Biochemist: Which surface does this antibody Fv cover on its target, the molybdopterin synthase sulfur carrier subunit from Alphaproteobacteria?

The target sequence is: MKIFYFSWVREKVGISNEDFSLPQHVTNIEQLAKFLQSKGGGYSDAFADLSVIKAAVNREHVKLDCAISENDEVAFFPPVTGG

The starting antibody is: VH: EVQLQESGPSLVKPSQTLSLTCSVTGDSILYKFWSWIRKFPGNKLEYMGYILDEEVQYYHPSLKSRISITRDTSKNQYYLQLNSVTTEDTATYYCARPPLEYWGQGTSVTVSS VL: DIVLTQSPATLSVTPGDSVSLSCRASQSVSTNLHWYQQKSHESPRLLIKYASTLVSGIPSRFSGSGSGTDFTLSINSVETEDFGMYFCQQSSFLGDTFGGGTKLEIK

Here is the predicted structure of the unmutated complex.
């Protein structure tokens, strides 16, 4: 799995992307975000409040309960203003 | 059903700016990564870039100095601007969201004096 | 940038032949590799997504395999409507790239 971070999520995490081996117990976006939060440091700061985090799987916006797999590209980014 | 439709000029003079519109119907453009692709004479495809929003875009490195991708959420449209065109920019331009099967019909653009 | 190299550039066959088209990536793309068919004056048509997943509505004579850097599109018993251009594409938030294409033509 490859994970991408945009905007202030990227600034807090400190990297723009990473290769990630998906643990068997992590099966959706919410579980992934909580796993990343548990890494501490910038991850804990970036993922402190999931209500202000948006996600995409393979460039499609998804909800936190969206299933994920090892071959996915996942992005985390803040809410946008618009339409 | 999601549909994409390109529109814009079919002829542009060298050194001018090419401007194309993609109109999206059947879905909102919010929180999606909308792409521009072009096909050159000789059947070569080039990925030009995508837009998520005003803060997040990607541009192909070879185009980075002269490309801009923008959007208007109130019209459910996104746009390609390519500055300082040459005859090498003659191509069919597609708006798309690969690999999700959403491609426009394509619009042919010729750059010529 | 990830470079996708397709081979052969042209493949001449008789209907009923089985064929394989190659796509090689300059670095691993995992399974984020997709196959398109494009006929003259048409938009690209997605055949295979994520290396091996057949798209709904595509004939089962098409199949895909591979991961990492080496990928294959197979057509079992080519039909006359299958002639045209075939492209591989890798997808990423870091941008997509396309292969140079393989022309499948009648012998």
């Amino acid at each position: 799995m490859k994970i991408f971070y945009f905007s202030w999520v990227r600034e807090k995490v400190g990297i723009s992307n990473e290769d990630f081996s998906l643990p068997q117990h992590v099966t959706n976006i919410e579980q992934l975000a909580k796993f990343l939060q548990s890494k501490g440091g910038g991850y804990s700061d970036a993922f402190a409040d999931l209500s202000v985090i948006k996600a995409a799987v393979n460039r499609e916006h998804v909800k936190l309960d969206c299933a994920i797999s090892e071959n996915d590209e996942v992005a985390f980014f803040p809410p946008v203003t618009g339409g | 059903e999601v549909q994409l439709q390109e529109s814009g000029p079919s002829l542009v003079k060298p050194s001018q700016t090419l401007s194309l519109t993609c109109s999206v119907t059947g879905d909102s453009i919010l929180y999606k990564f909308w792409s521009w692709i072009r096909k050159f004479p000789g059947n070569k495809l080039e990925y030009m870039g995508y837009i998520l929003d005003e803060e997040v875009q990607y541009y192909h490195p070879s185009l980075k100095s002269r490309i801009s991708i923008t959007r208007d959420t109130s019209k459910n449209q996104y746009y390609l601007q390519l500055n300082s065109v040459t005859t090498e920019d003659t191509a069919t331009y597609y708006c798309a969201r690969p690999p999700l099967e959403y491609w426009g019909q394509g619009t042919s653009v010729t750059v010529s004096s | 940038d990830i470079v996708l190299t397709q081979s052969p550039a042209t493949l001449s066959v008789t209907p009923g032949d089985s064929v394989s088209l190659s796509c090689r990536a300059s670095q691993s793309v995992s399974t984020n590799l997709h196959w398109y068919q494009q006929k003259s004056h048409e938009s690209p048509r997605l055949l295979i997504k994520y290396a091996s997943t057949l798209v709904s509505g595509i004939p089962s004579r098409f199949s895909g395999s591979g991961s990492g850097t080496d990928f294959t599109l197979s057509i079992n018993s080519v039909e006359t409507e299958d002639f045209g251009m075939y492209f591989c594409q890798q997808s990423s938030f870091l941008g997509d790239t396309f292969g140079g294409g393989t022309k499948l033509e009648i012998k």

Structural biologist: It covers a hydrophobic patch on the target's strands, including F4, F6, A56 and F77, and the neighbouring loops that carry R59, H61 and V80. Numbering runs sequentially along each chain and follows no antibody scheme. All structures and effects of edits here are computed, not measured.

Biochemist: What does the first trial, heavy-chain F33M + heavy-chain E55S + light-chain S91Y, do?

Structural biologist: Predicted affinity falls sharply. Originally, heavy-chain F33 in CDR-H1 rests against target F6, A56 and R59, heavy-chain E55 in CDR-H2 hydrogen-bonds to target S7, and light-chain S91 in CDR-L3 grazes target R59 and E73. The variant cannot be placed reliably, and no single edit can be blamed.

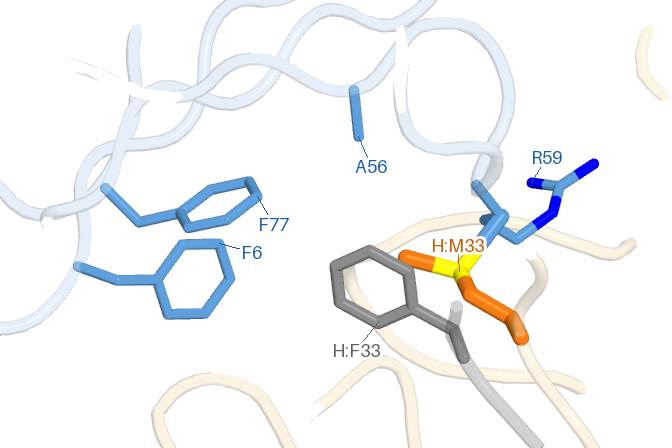
Heavy-chain F33M near target F6, A56, R59 and F77, with the old side chain gray, the new one orange and target residues blue. In every panel, a dashed line is a polar contact in that particular model; some don't hold up in repeat predictions, and the text doesn't count them.

Biochemist: And heavy-chain F33I + heavy-chain L52V + light-chain Y50H?

Structural biologist: Again there is a large fall in predicted affinity. Besides removing the heavy-chain F33 ring, this shrinks heavy-chain L52, which meets target F77, and light-chain Y50, which meets target N58. Lost packing is plausible, but there is no dependable structure to confirm it.

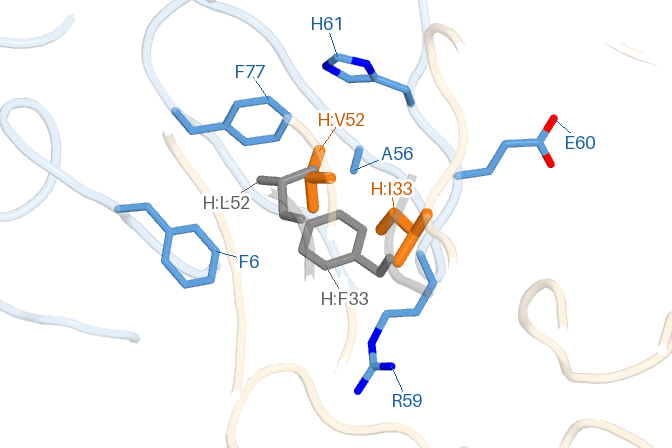
Heavy-chain F33I + L52V with target F6, A56, R59, E60, H61 and F77.

Biochemist: What about heavy-chain V56I, in CDR-H2?

Structural biologist: Predicted affinity holds level. Valine touches target F6, and the larger isoleucine also reaches target F77. That extra hydrophobic contact brings no evident benefit, so valine stays.

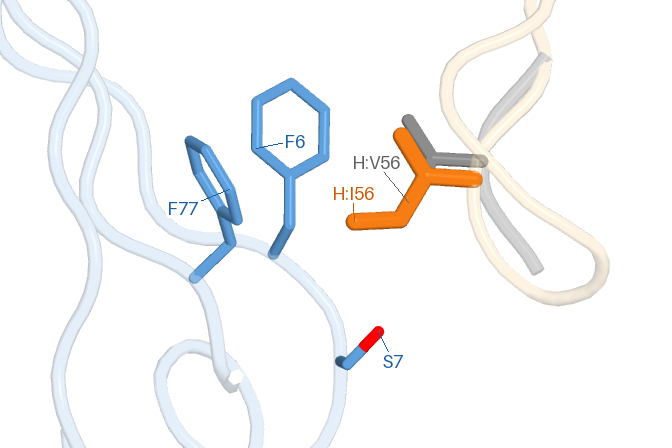
Heavy-chain V56I with target F6, S7 and F77.

Biochemist: How does heavy-chain F33Y fare?

Structural biologist: It sends predicted affinity steeply down, leaving no trustworthy pose. Tyrosine adds only a hydroxyl, so I infer that the space against target F6, A56 and R59 lacks either room or a hydrogen-bond partner for it.

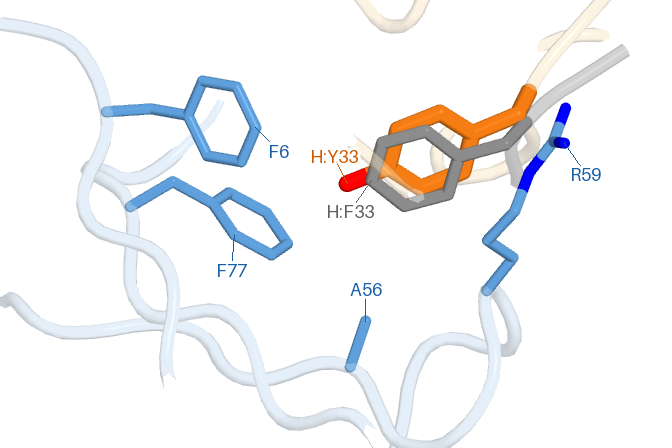
Heavy-chain F33Y with target F6, A56, R59 and F77.

Biochemist: And heavy-chain L52I, in CDR-H2?

Structural biologist: Predicted affinity falls. Leucine lies against target F77, whereas the isoleucine variant's placement is uncertain. The two are equal in size, which suggests that branching next to the backbone suits this position poorly.

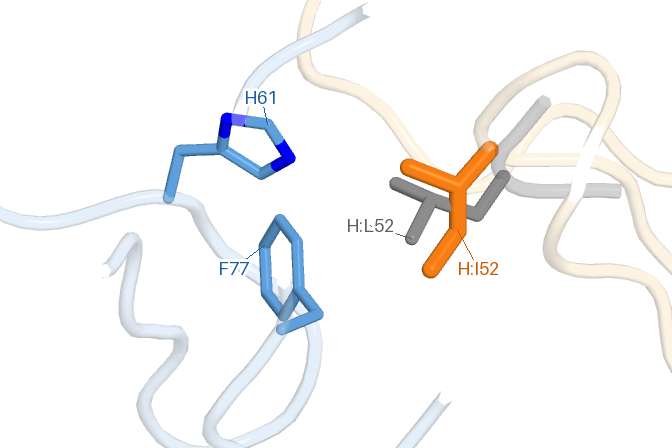
Heavy-chain L52I with target H61 and F77.

Biochemist: What does heavy-chain L52T give?

Structural biologist: This also lowers predicted affinity. Threonine trades the packing against target F77 for a hydrogen bond to target H61, apparently a poor exchange. It too branches next to the backbone. The starting antibody remains the best design so far.

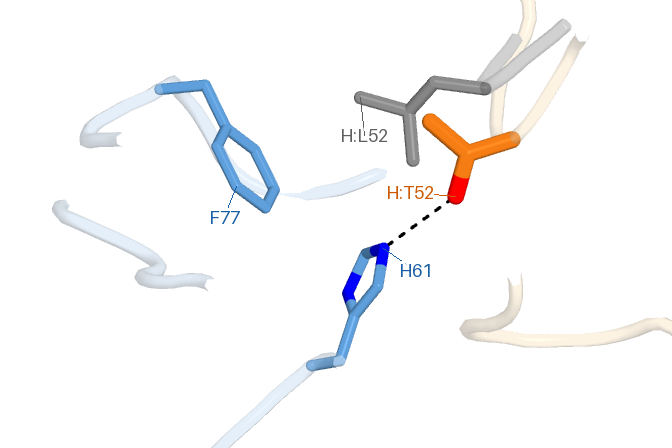
Heavy-chain L52T with target H61 and F77.

Biochemist: What happens next door, with heavy-chain D53S?

Structural biologist: Predicted affinity rises, and the edit is carried forward. Aspartate only brushes target V80, while serine settles against it, perhaps because a small neutral group is easier to bury beside valine than a charge. Heavy-chain Y50, L52 and V56 gain contacts with target R59, V80 and F77 respectively, although heavy-chain Y31 loses target K54.

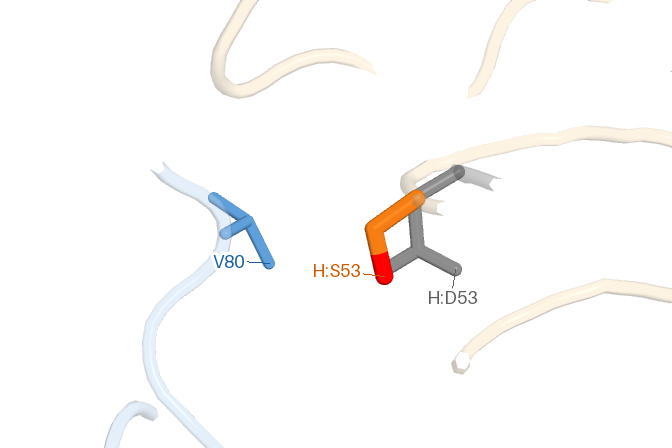
Heavy-chain D53S with target V80.

Biochemist: On that background, what about heavy-chain L30Y + Y31L + P98D?

Structural biologist: Together they raise predicted affinity, and all three are kept. In CDR-H1, heavy-chain L30 meets only target G82, whereas tyrosine lies along target V80 through G83 and hydrogen-bonds to the V80 backbone. Glycines leave the backbone exposed, which can suit a flat ring. Heavy-chain L31 preserves the old tyrosine's contacts with target H61 and V80.

In CDR-H3, heavy-chain D98 forms a salt bridge with target R59, which proline scarcely reaches. Elsewhere, heavy-chain R71 gains a hydrogen bond to the target T81 backbone, and light-chain F93 loses target A56 and V74. The credit cannot be divided among the edits.

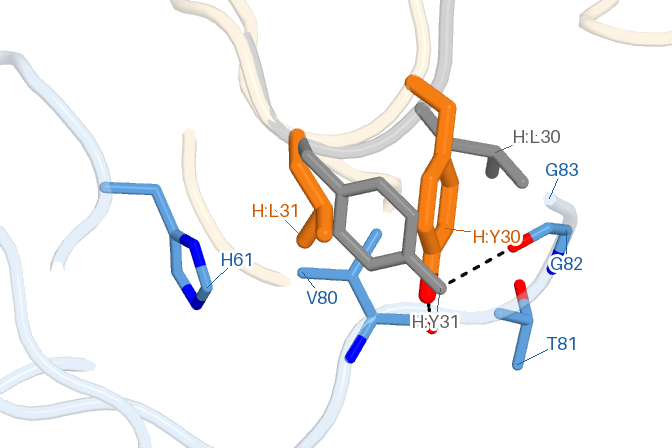
Heavy-chain L30Y + Y31L with target H61, V80, T81, G82 and G83.

Biochemist: What comes of light-chain Y50G, in CDR-L2?

Structural biologist: Predicted affinity hardly moves. In the best design so far this tyrosine only skims target N58, and glycine makes no lasting contact. The ring seems dispensable, but the edit is not adopted.

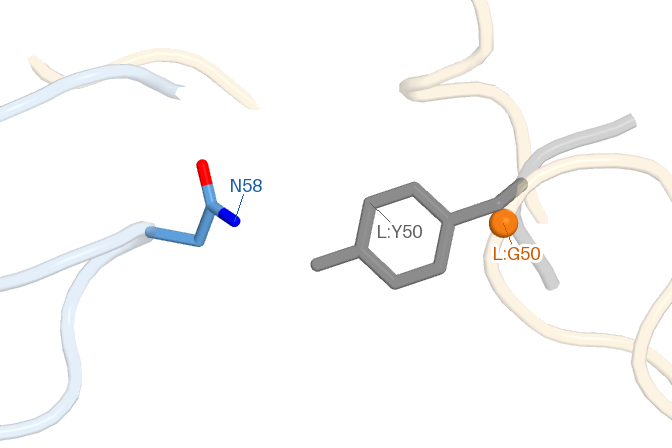
Light-chain Y50G with target N58.

Biochemist: And light-chain D96E, in CDR-L3?

Structural biologist: Predicted affinity drops a long way. Both acids form a salt bridge with target R59, and glutamate adds packing against it, so the contacts do not explain the loss. Possibly the extra methylene strains the arrangement around that arginine.

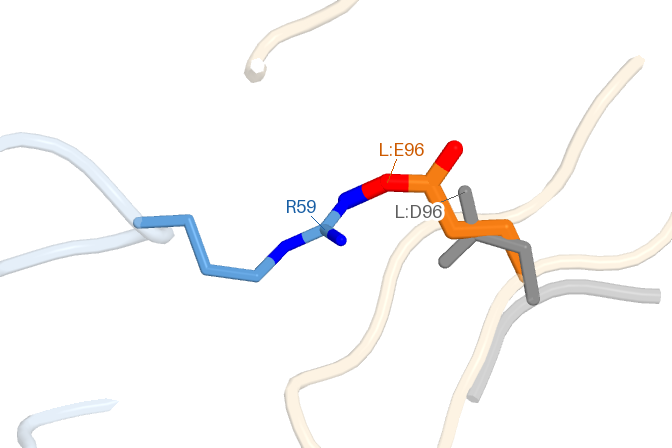
Light-chain D96E with target R59.

Biochemist: How about heavy-chain L31N?

Structural biologist: It leaves predicted affinity about the same. Asparagine keeps the contact with target H61 but loses V80, while light-chain F93 regains target A56. A polar side chain appears tolerable here, though leucine is retained.

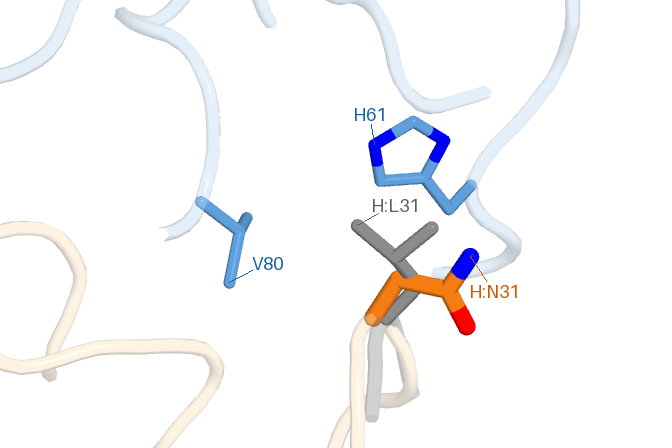
Heavy-chain L31N with target H61 and V80.

Biochemist: What follows from heavy-chain L52I + S53G + D98E?

Structural biologist: A steep fall in predicted affinity. Heavy-chain I52 still meets target F77, but both it and heavy-chain G53 lose target V80. Heavy-chain Y30 also loses its hydrogen bond to target V80 and its packing against T81 and G82. Heavy-chain E98 keeps the salt bridge to target R59, and light-chain S92 gains a backbone hydrogen bond there. A looser hold on the target's tail may be responsible. Heavy-chain L52I is unfavourable alone in the starting antibody, but its share here is unknown.

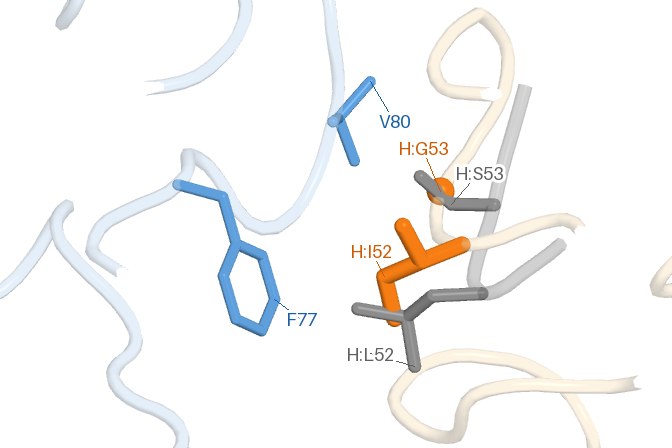
Heavy-chain L52I + S53G with target F77 and V80.

Biochemist: And heavy-chain Q57R, in CDR-H2?

Structural biologist: Predicted affinity is essentially unchanged. Either side chain makes only glancing contact with target F6, so the added charge probably has little to act on. Glutamine stays.

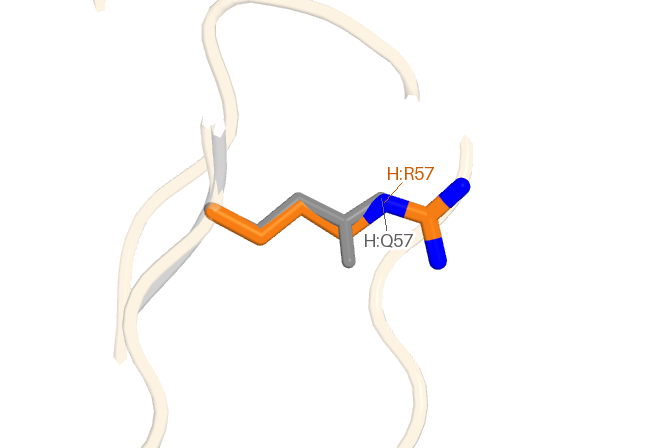
Heavy-chain Q57R, with no target residue near enough to be drawn.

Biochemist: What does light-chain S91R do in CDR-L3?

Structural biologist: Predicted affinity rises, making this the best design so far. Like serine, arginine only grazes target R59 and E73, so its own contacts offer no explanation. The effect may be indirect: heavy-chain E55 now touches target P78, heavy-chain T73 hydrogen-bonds to the target G82 backbone, and the light-chain S92 backbone hydrogen-bonds to target R59.

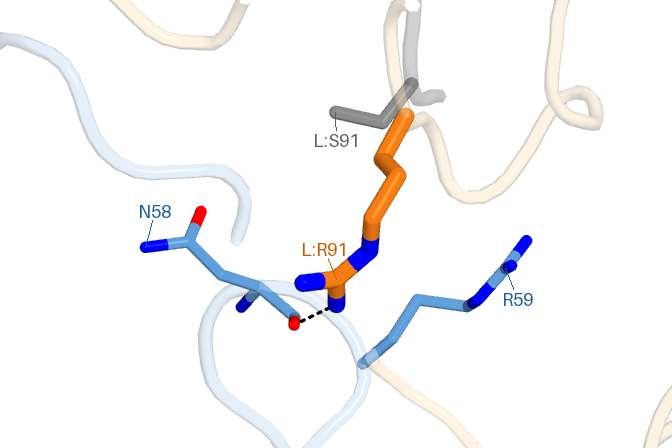
Light-chain S91R with target N58 and R59.

Biochemist: And light-chain F93Y, in the same loop?

Structural biologist: Predicted affinity falls heavily. Phenylalanine nestles among target F4, F6, A56, R59, E73, V74 and A75, with a backbone hydrogen bond to E73. Tyrosine touches only target K2, and contacts from heavy-chain E55, heavy-chain R71 and light-chain S92 are lost too. This largely hydrophobic pocket probably cannot accommodate the hydroxyl.

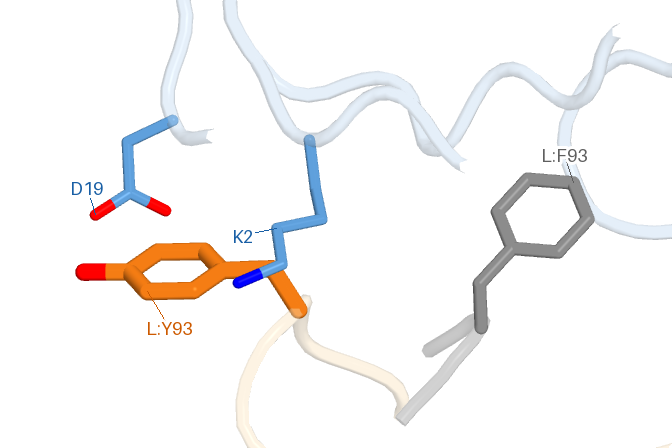
Light-chain F93Y with target K2 and D19, the old binder superimposed on the new pose.

Biochemist: What about light-chain D96R?

Structural biologist: The loss in predicted affinity is large. The edit replaces a salt-bridge partner of target R59 with a longer, positive side chain. Repulsion and crowding are both plausible, though the variant has no reliable pose in which to check them.

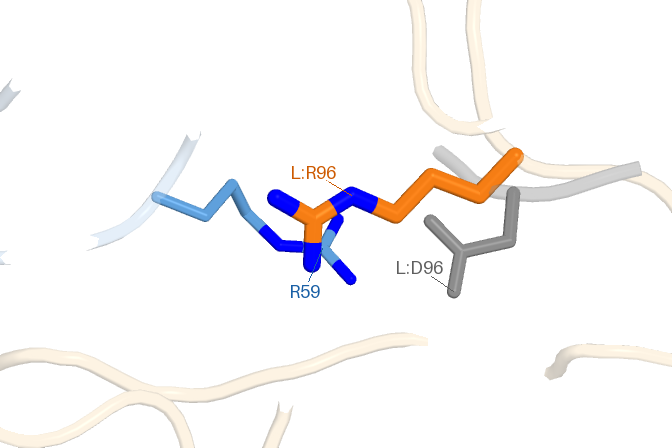
Light-chain D96R with target R59, the variant superimposed on the earlier design's pose.

Biochemist: And heavy-chain S35G, in CDR-H1?

Structural biologist: Predicted affinity stays about where it is. Serine has marginal contact with target R59 and glycine has no steady contact, while light-chain R91 now leans on that arginine. The serine seems to contribute little, and the edit is not kept.

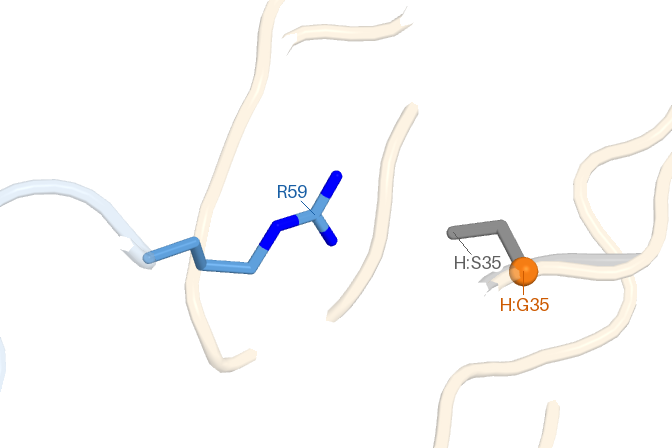
Heavy-chain S35G with target R59.

Biochemist: Which design is best overall?

Structural biologist: The one carrying heavy-chain L30Y + Y31L + D53S + P98D and light-chain S91R. Its predicted affinity is far above the starting antibody's, and its interface is modelled with confidence.

Its sequence is: VH: EVQLQESGPSLVKPSQTLSLTCSVTGDSIYLKFWSWIRKFPGNKLEYMGYILSEEVQYYHPSLKSRISITRDTSKNQYYLQLNSVTTEDTATYYCARDPLEYWGQGTSVTVSS VL: DIVLTQSPATLSVTPGDSVSLSCRASQSVSTNLHWYQQKSHESPRLLIKYASTLVSGIPSRFSGSGSGTDFTLSINSVETEDFGMYFCQQRSFLGDTFGGGTKLEIK

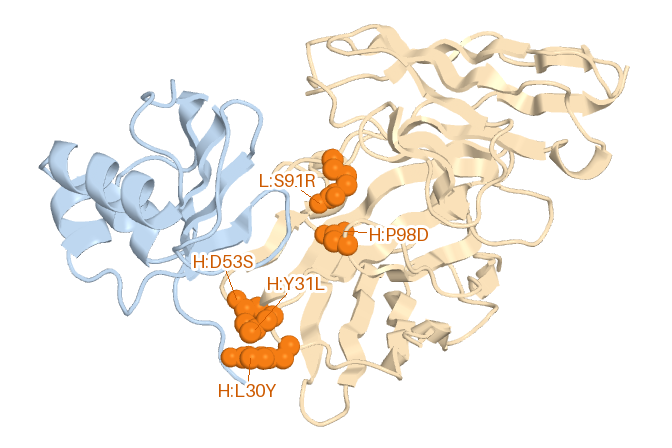
The whole final complex, with the target pale blue, the binder pale orange and side chains that differ from the start as orange spheres.

Biochemist: So what does this target want from a binder?

Structural biologist: On the target's hydrophobic patch, the predictions favor phenylalanine at light-chain 93 and heavy-chain 33, and leucine at heavy-chain 52. Around target R59, they favor aspartate at light-chain 96, joined in the best design by another at heavy-chain 98 and a hydrogen bond from heavy-chain Y47. Arginine is preferred to serine at nearby light-chain 91, for unclear reasons.

Along the target's tail, V80 to G83, they favor a small neutral serine at heavy-chain 53 and a tyrosine at heavy-chain 30, backed by hydrogen bonds from heavy-chain framework residues R71 and T73. The support for heavy-chain Y30 and D98 comes only from combined edits.

Heavy-chain 31, 35, 56 and 57 and light-chain 50 tolerate the single edits tried. The predictions argue against adding a hydroxyl to either phenylalanine, branching next to the backbone at heavy-chain 52, and lengthening the acid or reversing its charge at light-chain 96.